Scientist: The target is a GFA family protein from Hoeflea: MASRSIHLGGCLCGAIRFEARAPASNPHTCSCKMCQRHTGCPTSVWVDFPKDAVSWTGPGGAPSVYRSSDYSSRAFCQVCGSTLGAIDDQPTIALLVGCFDKPGRSDLVPVAHSYTGSRPKWWRIKVHSK

The starting binder is this minibinder: NPERREVDRLHREELAHAARKFAAMPGASAETYLKYVRIINERYERDVAEVAAGLTPDAIKNPHQ

Modelled complex:
Amino acid sequence: MASRSIHLGGCLCGAIRFEARAPASNPHTCSCKMCQRHTGCPTSVWVDFPKDAVSWTGPGGAPSVYRSSDYSSRAFCQVCGSTLGAIDDQPTIALLVGCFDKPGRSDLVPVAHSYTGSRPKWWRIKVHSK
Amino acid sequence: NPERREVDRLHREELAHAARKFAAMPGASAETYLKYVRIINERYERDVAEVAAGLTPDAIKNPHQ
Repeated sequence: MASRSIHLGGCLCGAIRFEARAPASNPHTCSCKMCQRHTGCPTSVWVDFPKDAVSWTGPGGAPSVYRSSDYSSRAFCQVCGSTLGAIDDQPTIALLVGCFDKPGRSDLVPVAHSYTGSRPKWWRIKVHSK
Repeated sequence: NPERREVDRLHREELAHAARKFAAMPGASAETYLKYVRIINERYERDVAEVAAGLTPDAIKNPHQ
């Protein structure tokens, strides 16, 4: 990505908003059990950004977090319950593409599919990658 | 052993995910990557020991990304 890139999004109620001022990195699907429980979906789509490239710009400030592992926390809106992302200790925040204002942008197309073997066997939805 | 095979599969997935994340992130440090690999491998060692002991490993009952 040669140009400056800005991605905007937020939770359902508008309390938590983000502005990511960096190129999208490592757009990918994940079907691990933690992602399934966190999102309620058999497969979810994530995009990574450097932590210092993401600003929380909404009236509710930064999201609430749950410490989900030895290196990462799960971010959510405490007002409406929306899941927003995973905040690693370093180097990234991963944000859910469903929270983006423009989720159809071509730079959000997944380049990898993680934990496909953890999907429910009846889950056959295809997600194309570049 | 089905549980051992699942623990091994989940371990490979977690390492691959970490590798992709760090390879794609400008400015990510090798030191931080190696720290993540160490954490992932230490959890794997505990999971393998739990399977060998006939316990349900943490990776299956309390999955981590």

Colleague: Every structure and every effect on binding here is computed, from a prediction model's assessment of the interface, rather than measured.

Scientist: The first trial makes the binder replacements Met25→Gln and Tyr36→Asn. Met25, in a loop, rests on target Asp48, Phe49, Pro50, Pro91 and Thr92. Tyr36, in helix 2, lies against target Tyr71 and hydrogen-bonds to the backbone of Tyr71, Asp89 and Gln90. What are these likely to do to binding?

Colleague: Likely diminish it greatly, so the starting design remains the reference. Gln25 hydrogen-bonds to target Ser25 but keeps only Thr92 from the old patch. Asn36 still touches target Tyr71, without the hydrogen bonds. Binder Lys21, Phe22 and Ile39 also lose packing. Polar amides probably cannot match methionine's greasy surface or tyrosine's reach.

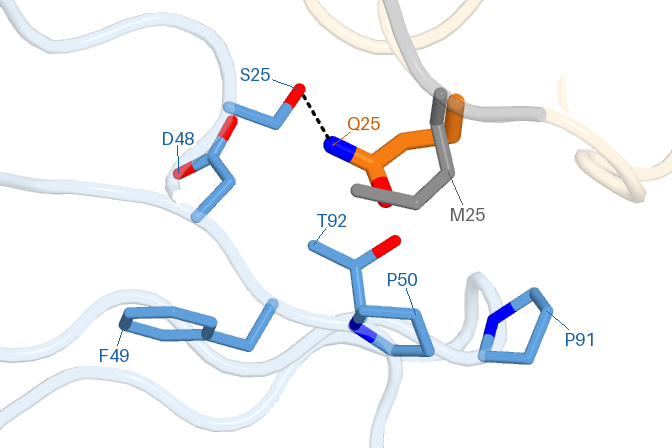
Met25→Gln near target Asp48, Phe49, Pro50 and Thr92, with the old side chain gray, the new one orange and target residues blue. Here and below, any dashes link polar atoms that lie close in one sampled model; the discussion ignores those that don't recur across predictions.

Scientist: In helix 1, Glu13 lies against target Tyr115 and hydrogen-bonds to its backbone, while Phe22 rests on target Pro91. I'm curious whether Glu13→Val with Phe22→Leu holds the target more firmly.

Colleague: No, far less firmly, by prediction. No reliable bound arrangement emerges, so new contacts are unknown. Valine cannot make that side-chain hydrogen bond, and leucine offers proline no aromatic face. Either could matter.

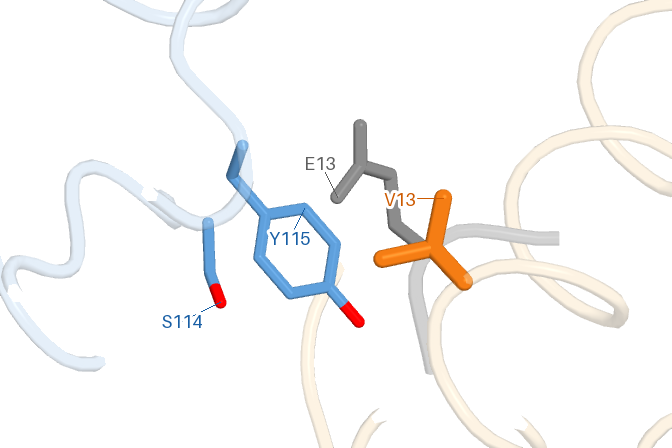
Glu13→Val beside target Ser114 and Tyr115.

Scientist: How would binding shift with Lys21→Glu and Phe22→Tyr? Lys21 forms a salt bridge with target Asp88 and touches Thr92, and Phe22 has its Pro91 contact.

Colleague: It would likely weaken sharply, and the model cannot place the binder with confidence. Glutamate facing target Asp88 could turn attraction into repulsion, though tyrosine's added hydroxyl may contribute.

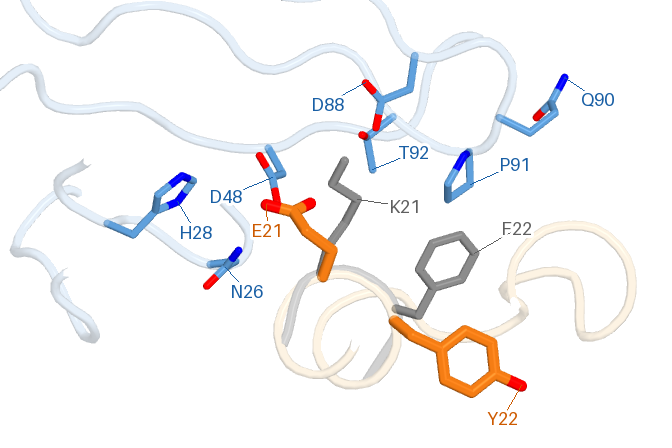
Lys21→Glu and Phe22→Tyr, laid onto the earlier pose, near target Asp88, Pro91 and Thr92.

Scientist: In the binder's tail, Asn62 has no steady contact and Pro63 touches target Lys33. What are Asn62→Arg and Pro63→Tyr likely to do?

Colleague: Likely little, so the reference stands. Arg62 grazes target Met34 and Ser68, while Tyr63 lies against Lys33 and Met34. Extra contact on a possibly mobile tail may be worth little.

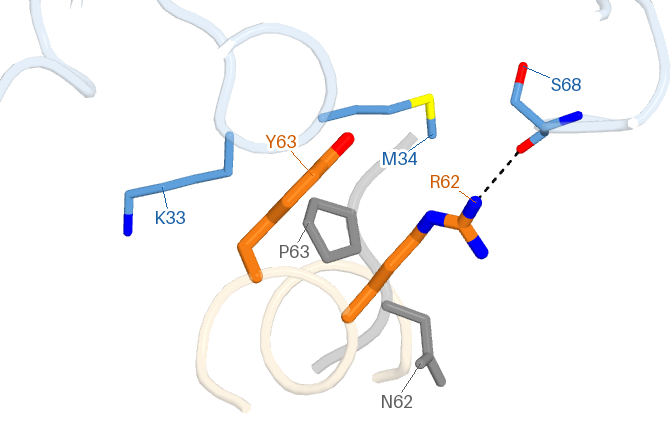
Pro63→Tyr and Asn62→Arg near target Lys33, Met34 and Ser68, with the old binder laid onto the new pose.

Scientist: Would Glu14→Lys with His17→Trp grip more firmly than the reference? Glu14 hydrogen-bonds to target Tyr71 and, through its own backbone, to Tyr115. His17 sits against target His28.

Colleague: No, the predicted grip is far weaker, with no trustworthy pose. Tryptophan may be too bulky beside target His28, or the charge reversal may be unwelcome. This trial cannot separate them.

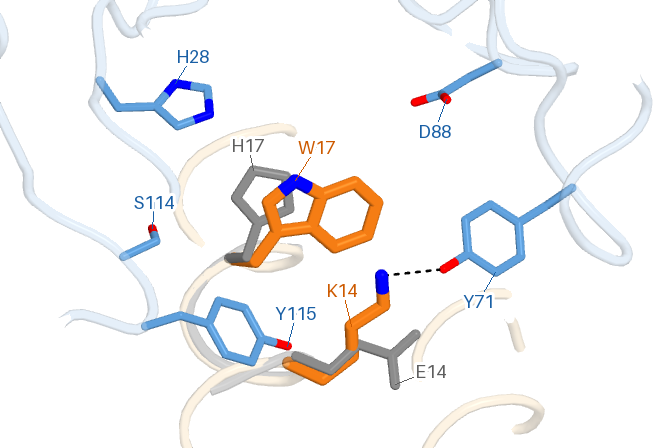
Glu14→Lys and His17→Trp near target His28, Tyr71 and Tyr115.

Scientist: Arg20, in helix 1, touches target Ala112 and hydrogen-bonds to Ser114. Ile39, in helix 2, leans on target Tyr71. How would binding shift with Arg20→Tyr and Ile39→Met?

Colleague: It would probably weaken greatly, and the binder's placement becomes uncertain. A stiff ring may fit poorly where a flexible polar chain meets the target strand, but methionine could share the blame.

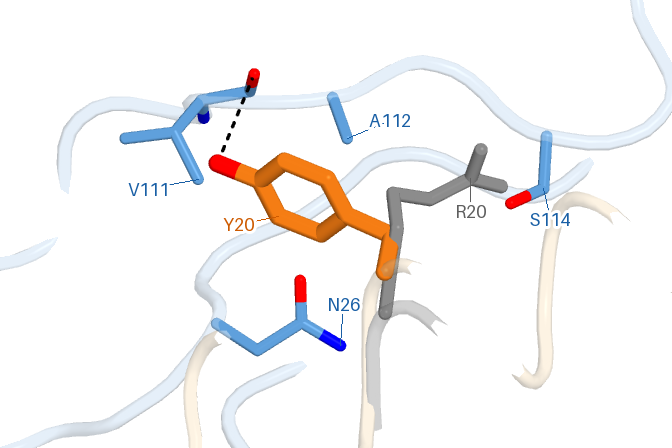
Arg20→Tyr near target Asn26, Ala112 and Ser114.

Scientist: What about Arg20→Gln, at that same Ala112 and Ser114 site, with Glu31→Ala, where helix 2 makes no steady contact?

Colleague: Likely no real change, and neither is kept. Gln20 retains target Ala112 and trades the Ser114 hydrogen bond for one to Asn26, while Ala31 stays out of contact. A flexible polar side chain seems to suffice at position 20.

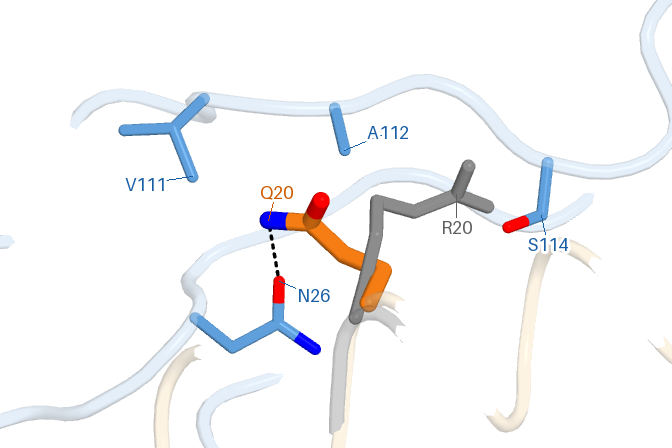
Arg20→Gln near target Asn26, Ala112 and Ser114.

Scientist: I'd like your view on Glu13→Asp and Ile39→Leu, whose old side chains meet target Tyr115 and Tyr71, respectively. Is the target held more firmly?

Colleague: No, about as firmly in the prediction, so the reference stays. Asp13 loses the hydrogen bond but still touches target Tyr115, and Leu39 contacts Asp70 and Tyr71. That bond appears dispensable here, with both positions keeping their chemical character.

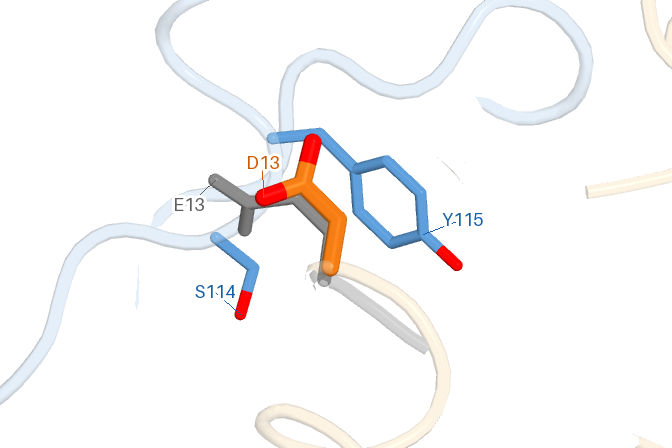
Glu13→Asp beside target Ser114 and Tyr115.

Scientist: How would binding respond to Arg20→Tyr, Phe22→Ile and Ala24→Tyr? Arg20 meets target Ala112 and Ser114, Phe22 covers Pro91, and Ala24's backbone hydrogen-bonds to target Ser25.

Colleague: It would likely fall steeply, with no dependable pose to inspect. The new rings may crowd the end of helix 1, while isoleucine removes the aromatic face from target Pro91.

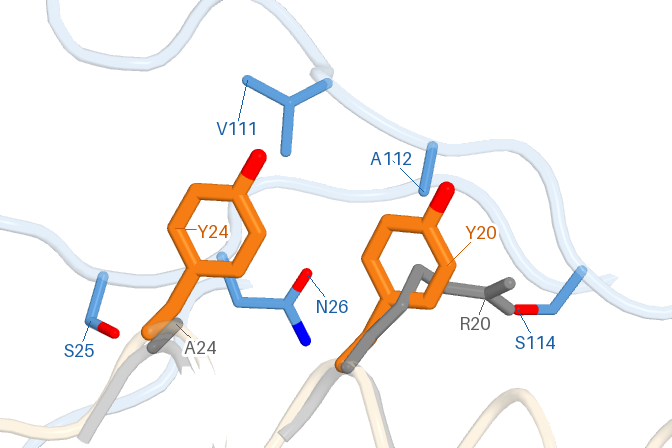
Arg20→Tyr and Ala24→Tyr near target Ser25, Asn26, Ala112 and Ser114.

Scientist: What are Ala24→Leu and Met25→Glu likely to do? Ala24 has that backbone bond, and Met25 spans the target patch around Phe49.

Colleague: Likely diminish binding. Leu24 touches target Asn26 but loses the Ser25 bond, and Glu25 keeps only Pro91 and Thr92. Binder Arg20 gains a hydrogen bond to target Asn26, while Lys21 leaves Thr92. A carboxylate probably suits neither the patch's nonpolar surface nor its Asp48.

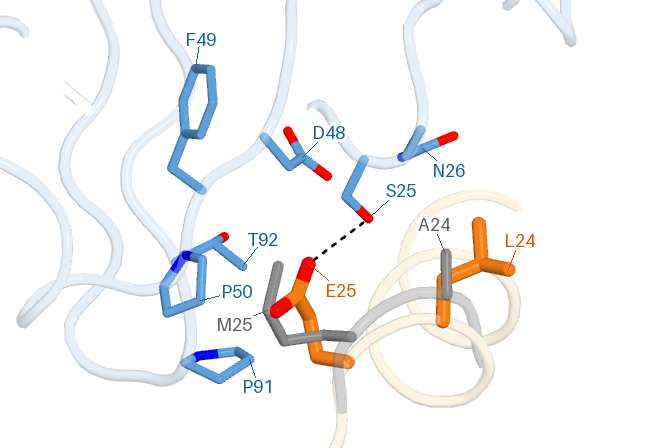
Met25→Glu and Ala24→Leu near target Ser25, Asn26, Asp48 and Phe49.

Scientist: Next come Ala18→Leu in helix 1, Glu50→Leu in helix 2 and Leu55→Arg in the following loop. None of the old residues steadily touches the target. Is it bound more firmly?

Colleague: Yes, more firmly by prediction, and this becomes the reference. Leu18 just brushes target Tyr71, Leu50 and Arg55 make no steady contact, and binder Glu14 loses its hydrogen bond to Tyr71. The contacts don't explain the gain. The binder's own fold may be steadier.

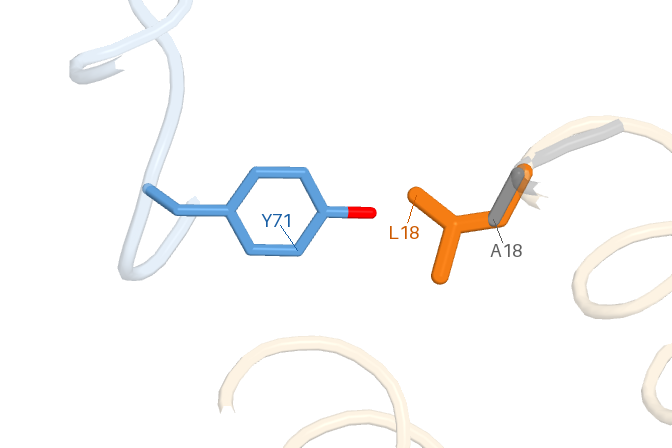
Ala18→Leu beside target Tyr71.

Scientist: How would binding shift on adding Ala52→Glu and His64→Pro? Ala52, in helix 2, has no steady contact, and His64, in the tail, touches target Met34.

Colleague: It would probably strengthen, and both join the reference. Pro64 rests on target Lys33, and binder Asn62 gains a hydrogen bond to target Arg37. Proline may stiffen the tail into a useful shape, though Glu52 could help without touching the target.

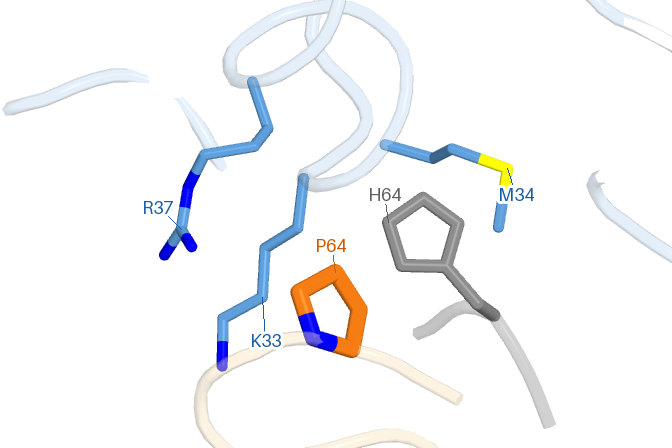
His64→Pro near target Lys33, Met34 and Arg37, with the old binder laid onto the new pose.

Scientist: What are Arg9→Lys, Glu13→Ile and Ala59→Lys likely to do? Arg9, in helix 1, lies on target Gly117 and hydrogen-bonds to Ser118. Glu13 bonds to target Tyr115, and Ala59, in the tail, grazes Lys33.

Colleague: Likely diminish binding greatly. Lys9 has no steady contact, Ile13 touches target Tyr115 without bonding, and Lys59 still grazes Lys33. Binder Arg20 gains target Asn26, but Glu14's backbone bond and the Asn62 and Pro64 contacts disappear. Charge alone may not substitute for arginine's reach and broad hydrogen-bonding tip.

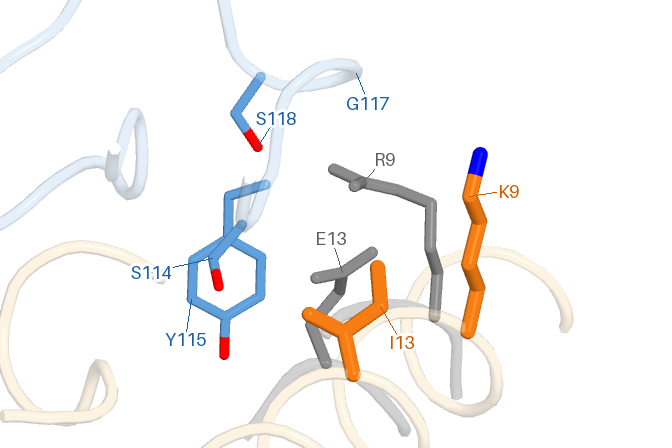
Glu13→Ile and Arg9→Lys near target Tyr115, Gly117 and Ser118.

Scientist: Do Glu3→Leu, Met25→Leu and Thr32→Arg give a firmer hold? Glu3 has no steady contact. In this reference, Met25 covers target Asp48, Phe49, Pro50 and Thr92, and Thr32, in helix 2, touches target Gln90.

Colleague: No, a weaker hold is expected. Leu3 stays out of contact and Arg32 keeps target Gln90. Leu25 touches Pro50, Pro91 and Thr92 but misses Asp48 and Phe49. Binder Glu14 regains its bond to target Tyr71, while His17 loses one to Ser114 and Pro64 leaves Lys33. Position 25 may need methionine's length as well as its nonpolar character.

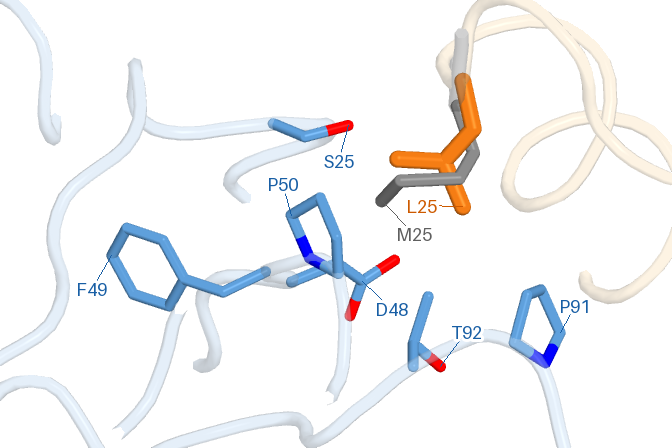
Met25→Leu near target Asp48, Phe49, Pro50, Pro91 and Thr92.

Scientist: How would binding shift with Arg9→His, Arg20→Tyr and Arg43→Lys? Arg9 meets target Gly117 and Ser118, Arg20 meets Ala112 and Ser114, and Arg43, in helix 2, skims Tyr71.

Colleague: It would likely weaken greatly. His9 and Lys43 have no steady contacts, and Tyr20 only grazes target Asn26. Binder Asn62 settles against target Arg37, but Pro64 leaves Lys33. Losing the helix 1 arginines' hydrogen bonds without substitutes is a plausible cause.

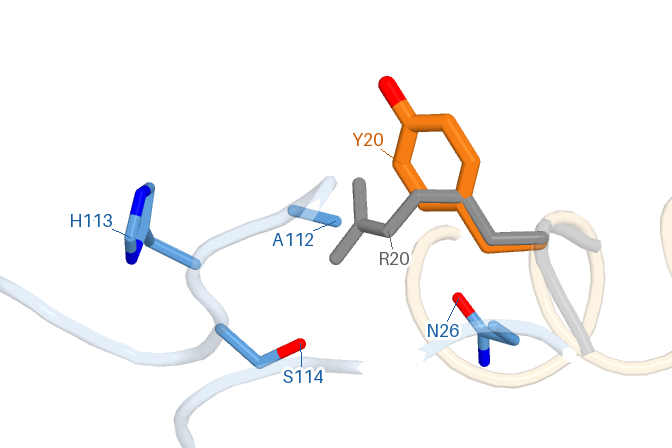
Arg20→Tyr near target Asn26, Ala112 and Ser114.

Scientist: What are Arg9→Gln, Leu10→Tyr and Phe22→Val likely to do? Arg9 meets target Gly117 and Ser118, Leu10 rests on Tyr115, and Phe22 covers Pro91.

Colleague: Likely diminish binding sharply, and no convincing pose is found. Glutamine and valine may fall short of their partners, while tyrosine may crowd target Tyr115.

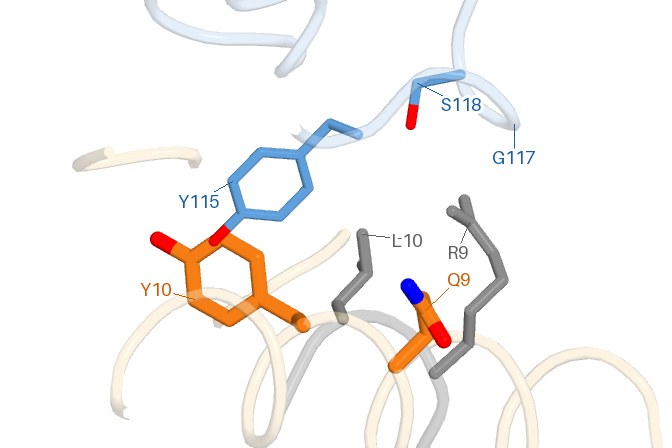
Leu10→Tyr and Arg9→Gln near target Tyr115, Gly117 and Ser118.

Scientist: Which design comes out best overall?

Colleague: The one carrying Ala18→Leu, Glu50→Leu, Leu55→Arg, Ala52→Glu and His64→Pro, with a confidently modelled interface and far better predicted binding than the start: NPERREVDRLHREELAHLARKFAAMPGASAETYLKYVRIINERYERDVALVEAGRTPDAIKNPPQ

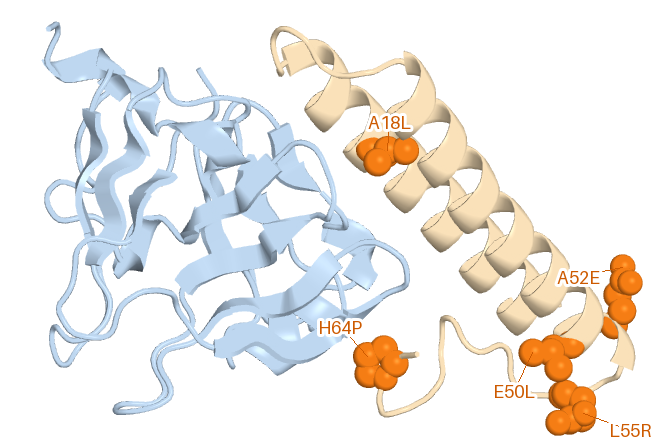
The final complex, with the target pale blue, the binder pale orange and side chains that differ from the start as orange spheres.

Scientist: So what does this target want from a binder?

Colleague: The predictions favor keeping helix 1's contact face, though replacements always came in groups, so individual preferences are inferences. That means Arg9 reaching target Gly117 and Ser118, Leu10 and an acidic residue at 13 against Tyr115, and His17 beside His28. It also means flexible, polar arginine or glutamine at 20 near target Ala112, positive Lys21 opposite Asp88, and Phe22 on Pro91.

Beyond that, they favor small Ala24 by target Ser25 and long, nonpolar Met25 reaching Asp48 and Phe49. Helix 2 supplies Tyr36 against target Tyr71 and Gln90, and isoleucine or leucine at 39 against Tyr71. The tail meets target Lys33 and Arg37 through Pro64, Asn62 and Ile60's backbone.

They disfavor designs with shorter side chains at 9, valine or isoleucine at 13, tyrosine at 20, charge reversals at 14 or 21, or any tested substitute for Phe22 or Met25. The predicted gains come from leaving those central contacts in place and changing the periphery and tail.